Client: The target is a bacterial glutaredoxin: MSQTAKVTMVKKNPCPYCERAMTFFENRGVKVDLIDLTGKPDELMEWKTRTGWMTVPIIMIGDKLIGGYTDLKALDEEGTLDALLKG

The starting binder is a nanobody, numbered sequentially along its chain: EVQLVESGGGVVQPGGSLRLSCAASGFTLRYYSMSWVRQAPGKGPEWVSRIGGLRGETYYADSVKGRFTISRDNSKNTLYLQMNSLRPEDTALYYCARWDGLRMSIYSSSQGTLVTVSS

The predicted pose of the binder on its target:
């Protein structure tokens, strides 16, 4: 697995789509830096406002905003995920 | 270098329409959250609209919901703001801005684009 880009996921619990995204990355051997904001609604809202992504998970690869789980799937399906992970 | 160049402003009567453009260079626009911000004479900046994520999820300030539409054309690396049903209070200098990891940053070589709504 070739990964030089930092993958960041902002989440809270419960979050079924967060679980799906974590499983997706685990199955591919991708290291994910998790920012768990369960019980921290003000900090979560700050992340949502700053990124422009208003649901969890918030997924970023390097400085690029991917979006949520559906966007991650779309990135994988178009065949560009590996290039982004290499940075 | 990263550059954002705004255009499409002008003078229009109340109820009219304008489309603003923000041409991006030095980065691939679809991978960043992008915003339109406006500043009326003598006032501070006001956030107008935002688009982000690979599918292009959009958000609007309450004052423009239903009248303004943010969009992007990834093949032209260009962000748009379609403004309909314009009102005098929409008069402002309009800028586009890119999220830079911790905060929205304004990268503009044209100093924004002026929209004047007057009868």

Consultant: The structures and binding effects here are all model predictions, so experiments might show something different.

Client: I'm thinking about Y32I+L102I for the binder. Worth it?

Consultant: Probably not; binding is predicted to fall. In the starting design, Tyr32 hydrogen-bonds to target Asp63, and Leu102's backbone to target Arg50. Isoleucine lacks tyrosine's hydroxyl, which may matter, but this design has no reliable pose and neither mutation is isolated. The start remains the incumbent.

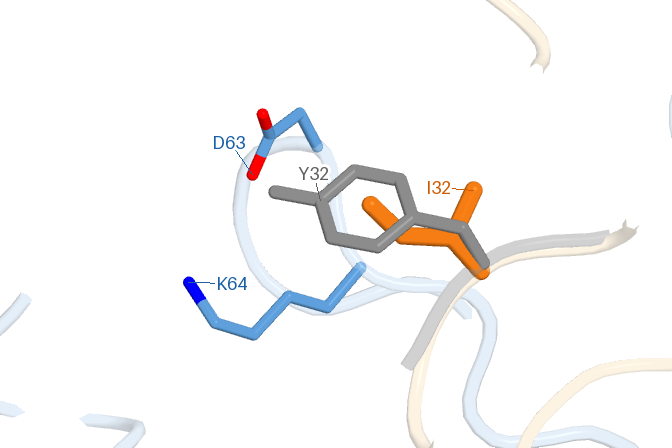
Y32I laid onto the earlier pose near target Asp63 and Lys64, with the old side chain gray, the new orange and target residues blue. The close-ups each come from a single predicted structure, whose polar contacts are dashed; the text counts only contacts that most of the models share.

Client: Is Y31L affinity-enhancing, affinity-reducing or neutral?

Consultant: Affinity-reducing, by prediction. Tyr31 rests against target Lys64 and Leu84 and pairs backbones with Leu65. The leucine design cannot be placed with confidence; perhaps a shorter, branched side chain covers that surface poorly.

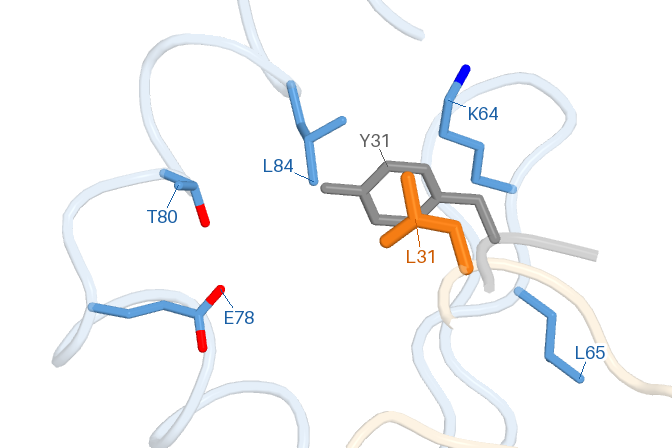
Y31L beside target Lys64, Leu65 and Leu84.

Client: Claim: L54V binds better than the incumbent. Agree or disagree?

Consultant: Agree, it is predicted to bind far better, and becomes the incumbent. Val54 keeps leucine's backbone pairing with target Ile66 and its packing against Ile66 and Leu75. It adds packing and a backbone hydrogen bond with target Asp71, while binder Arg55 gains a bond to target Thr70. The shorter side chain plausibly lets the loop settle closer.

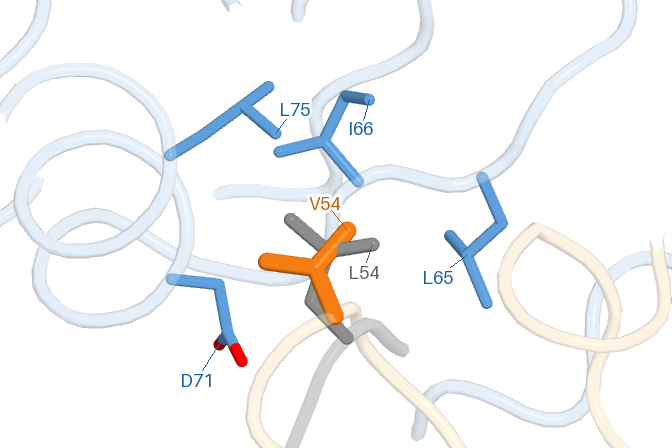
L54V among target Ile66, Asp71 and Leu75.

Client: Is E57R worth making?

Consultant: Not for binding; no change is expected. Arg57 lies against target Trp53, as glutamate does, and adds a hydrogen bond to Thr55. Losses elsewhere, including binder Arg55's salt bridge to target Asp71, may cancel that gain. The incumbent stays.

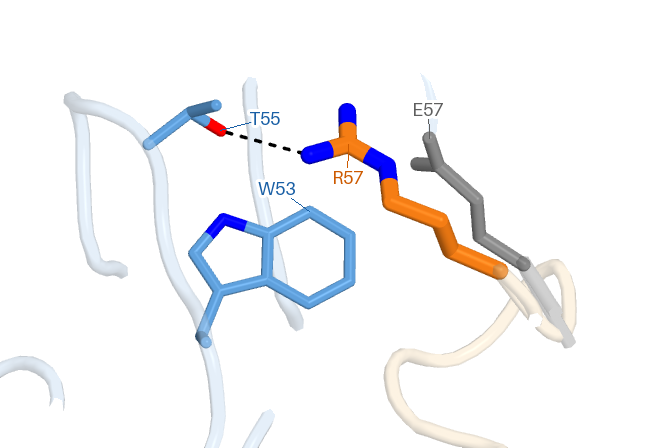
E57R beside target Trp53 and Thr55.

Client: How would you classify T28D+S33L?

Consultant: As affinity-reducing in the predictions. Position 28 makes no lasting contact either way. Ser33 hydrogen-bonds to the backbone of target Thr51 and Gly52, whereas leucine merely leans on Gly52, and binder Arg50 loses its hold there too. The missing hydroxyl is a likely cause, though the mutations come together.

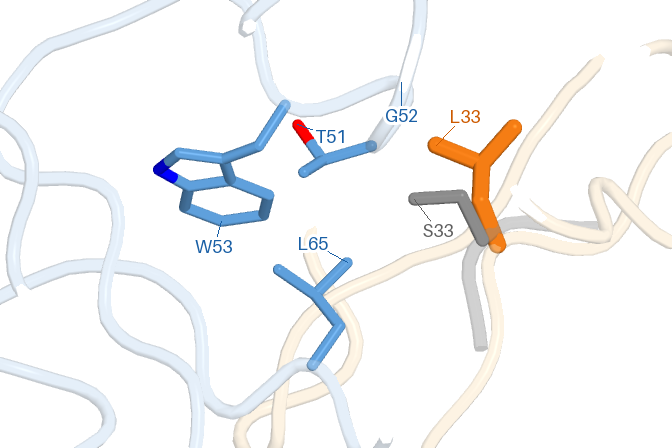
S33L near target Thr51, Gly52 and Trp53.

Client: Y31W+W99Q+G101Y beats the incumbent. Agree?

Consultant: Disagree; predicted binding is far worse. Besides Tyr31's contacts, this puts at risk Trp99's packing around target Thr49, Thr51 and Met54, and Gly101's backbone bond with target Arg50. No trustworthy pose emerges, and no single mutation can take the blame.

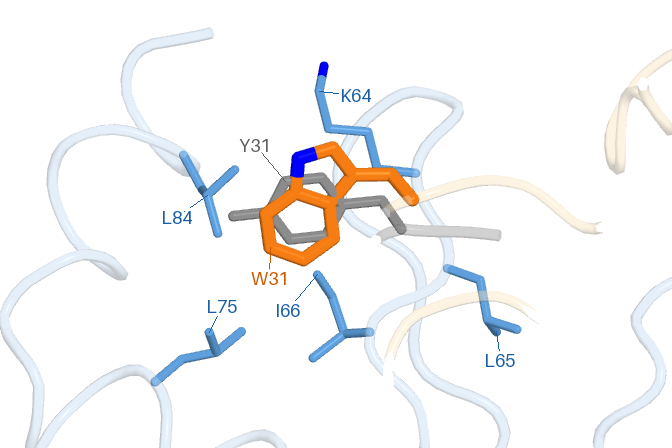
Y31W near target Lys64, Leu65 and Leu84.

Client: What about G52V+E57R+G101V? Worth it?

Consultant: Probably, yes. A gain is predicted, and all three carry forward. Binder Gly52 only grazes target Trp53, but Val52 packs against target Gly52, Trp53 and Leu65. Val101 trades glycine's backbone bond with target Arg50 for packing on Thr51 and Met60, and Arg57 again bonds to target Thr55. Since E57R alone is neutral, the valines probably help by filling vacant space, though their shares are unknown.

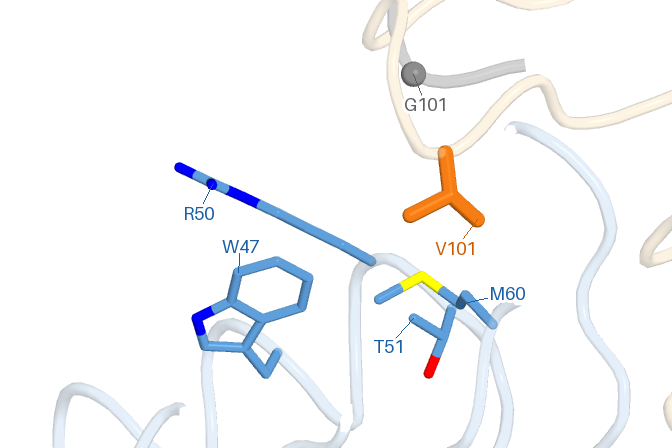
G101V near target Arg50, Thr51 and Met60, with the old binder laid onto the new pose.

Client: Classify Y31M for me.

Consultant: Affinity-reducing, as modelled. Met31 keeps tyrosine's packing on target Lys64 and Leu84 and the backbone bond with Leu65, so the contacts don't explain the drop. With leucine also falling short, tyrosine's flat ring may simply fit better.

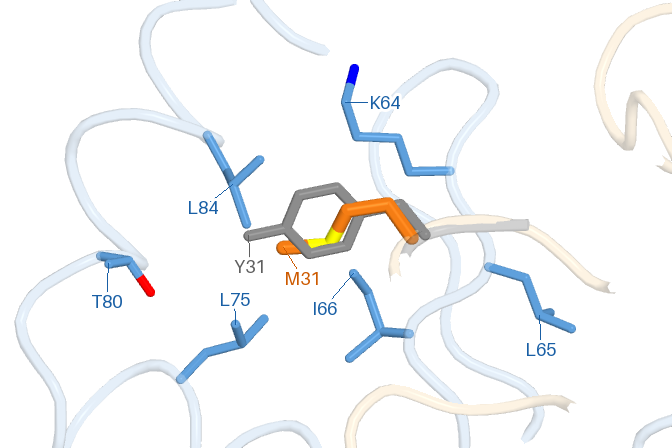
Y31M against target Lys64, Leu65 and Leu84.

Client: Suppose I claim R30G improves on the incumbent.

Consultant: I disagree; it is expected to bind far worse. Arg30 forms a salt bridge with Glu78 on a target helix, while glycine holds no steady contact. That charge pair seems important, and glycine may also loosen the binder's loop.

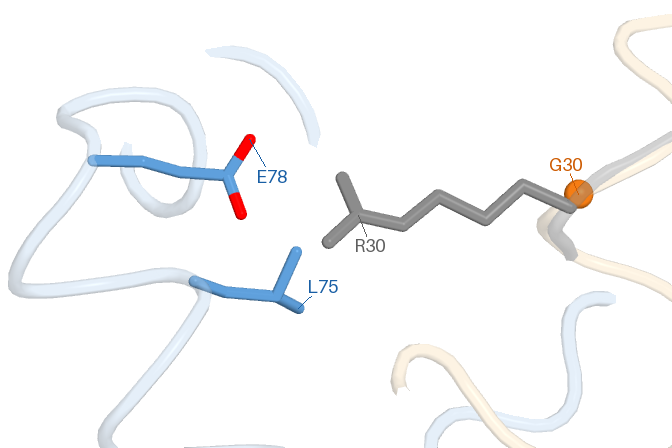
R30G near target Leu75 and Glu78.

Client: Would R50T+R55L be worthwhile?

Consultant: Probably; predicted binding rises, making this the incumbent. Thr50 gives up arginine's contact with target Gly52. Leu55 loses the hydrogen bond to target Thr70 but retains the packing on Thr70, Asp71 and Ala74 and the backbone bond to Asp71. Binder Val54 also recovers its own bond to Asp71, lost with the previous improvement. A nonpolar side chain appears sufficient on this helix, although either mutation could drive the gain.

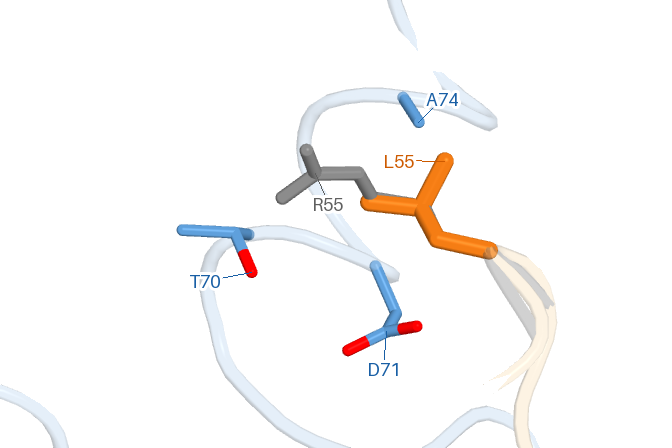
R55L against target Thr70, Asp71 and Ala74.

Client: Is V52Y+G53V enhancing, reducing or neutral?

Consultant: Strongly affinity-reducing, by prediction. Val52 already sits against target Trp53 and Leu65, and binder Gly53 brushes those residues, Ile66 and Asp71. Enlarging both probably overcrowds the site, though there is no dependable pose to show it.

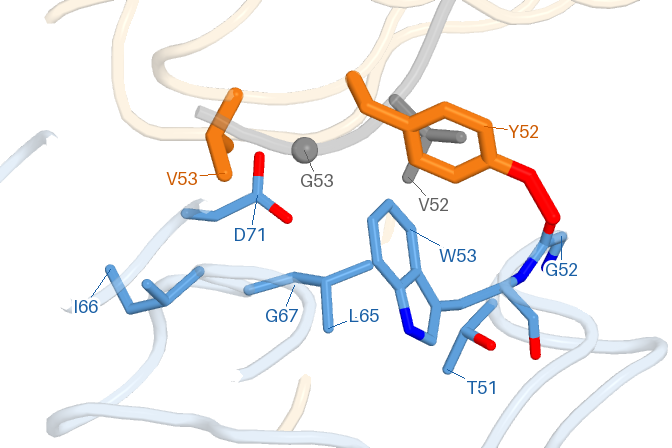
V52Y+G53V among target Trp53, Leu65, Ile66 and Asp71.

Client: Claim: V101I is a better binder than the incumbent.

Consultant: Disagree; it is computed to be about equal, so valine stays. Isoleucine preserves the contacts with target Arg50, Thr51 and Met60 and also reaches Leu65, while binder Trp99 packs more widely. Extra contact need not bring a predicted benefit.

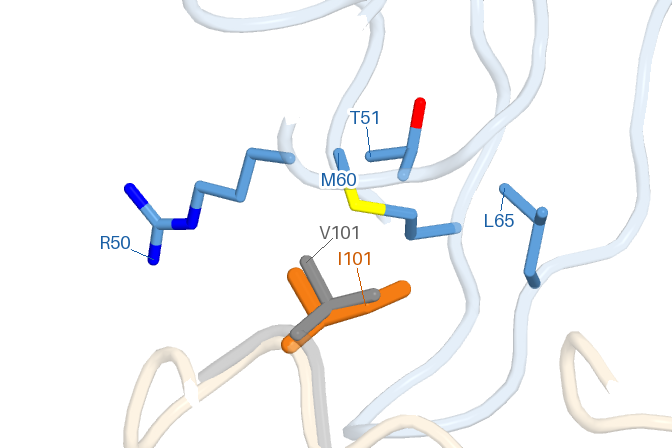
V101I among target Arg50, Thr51, Met60 and Leu65.

Client: I'm considering L55F. Worth it?

Consultant: Probably not; binding is expected to weaken. Phe55 reaches target Leu75 but loses leucine's contact with Thr70 and backbone bond to Asp71. Neighbouring Val54 also loses its hold on target Asp71 and Leu75, suggesting that the ring pushes the loop off the helix.

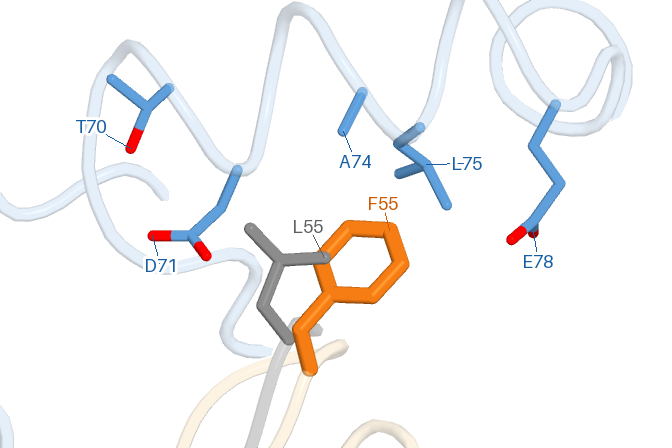
L55F beside target Thr70, Asp71, Ala74 and Leu75.

Client: Which class does Y59R+V101Y fall into?

Consultant: Neutral in predicted affinity, so the incumbent stands. Tyr101 keeps valine's contacts, adds target Trp47 and Asp63, and hydrogen-bonds to the backbone of Gly62. However, Arg59 only skims target Met54, where Tyr59 packs, and binder Ser33 loses its bond to target Thr51. Gains and losses may balance.

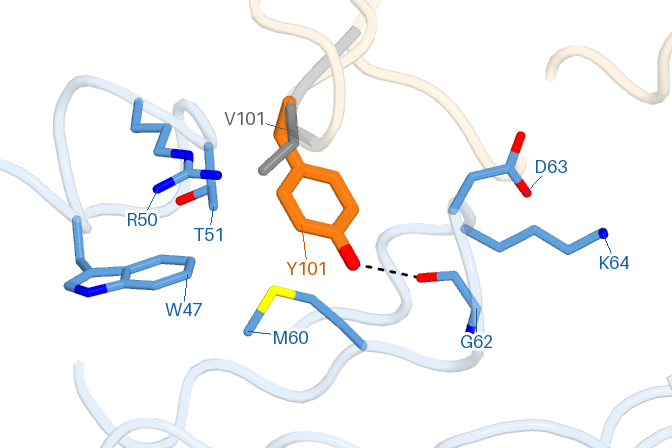
V101Y among target Trp47, Met60, Gly62 and Asp63.

Client: G53M outdoes the incumbent. Agree or disagree?

Consultant: Disagree; modelled binding is far worse, with no convincing pose. Gly53 lies close to target Trp53, Leu65, Ile66 and Asp71. As with the design containing Val53, there may be no room for a side chain, or the loop may need glycine's backbone freedom.

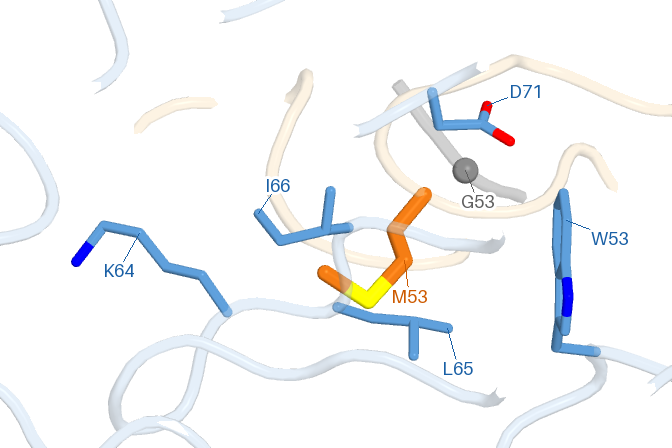
G53M laid onto the earlier pose near target Trp53, Leu65, Ile66 and Asp71.

Client: Is V52W worth a try?

Consultant: Probably not; a large fall in binding is predicted. Trp52 still meets target Trp53 and Leu65 but exchanges target Gly52 for Gly67. Binder Arg57 switches from target Thr55 to Thr70 and Asp71. The bulky ring seems to distort the fit, consistent with the design containing Tyr52.

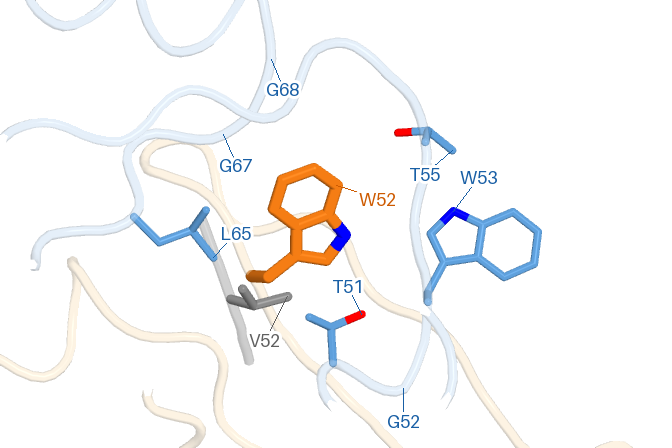
V52W among target Gly52, Trp53, Leu65 and Gly67.

Client: Which design ranks best overall?

Consultant: The one carrying R50T+G52V+L54V+R55L+E57R+G101V. It has a confidently modelled interface and is predicted to bind far better than the start: EVQLVESGGGVVQPGGSLRLSCAASGFTLRYYSMSWVRQAPGKGPEWVSTIVGVLGRTYYADSVKGRFTISRDNSKNTLYLQMNSLRPEDTALYYCARWDVLRMSIYSSSQGTLVTVSS

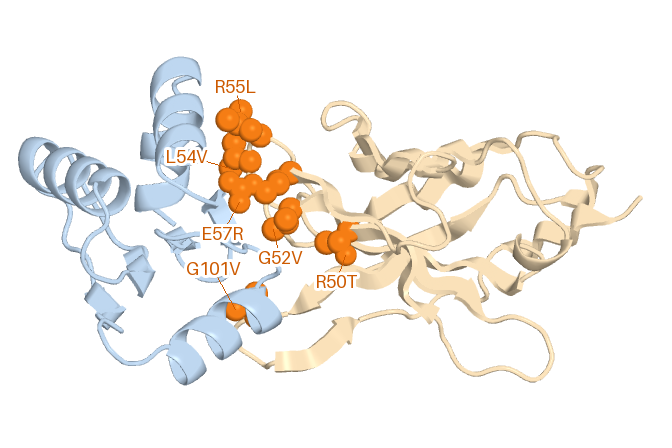
The final complex, with the target pale blue, the binder pale orange and side chains that differ from the start as orange spheres.

Client: So what does this target want from a binder?

Consultant: The predictions favor Arg30 paired with target Glu78, and Tyr31 lying over target Lys64 and Leu84. They retain hydroxyls at binder positions 32 and 33, which bond to target Asp63 and the Thr51 backbone, respectively. Binder residues 31 and 54 pair with the backbone of the target strand at Leu65 and Ile66.

Around these, they favor modest nonpolar side chains: Val52 against target Trp53 and Leu65, Val54 against target Ile66 and Leu75, and Leu55 on the helix bearing target Asp71. Position 101, facing target Thr51 and Met60, takes valine or isoleucine about equally. Arg57 and Tyr59 cover the target loop from Trp53 to Thr55, although arginine alone brings no predicted gain.

They argue against removing Arg30, swapping Tyr31 for an aliphatic residue, enlarging Gly53, or putting aromatic bulk at binder positions 52 and 55.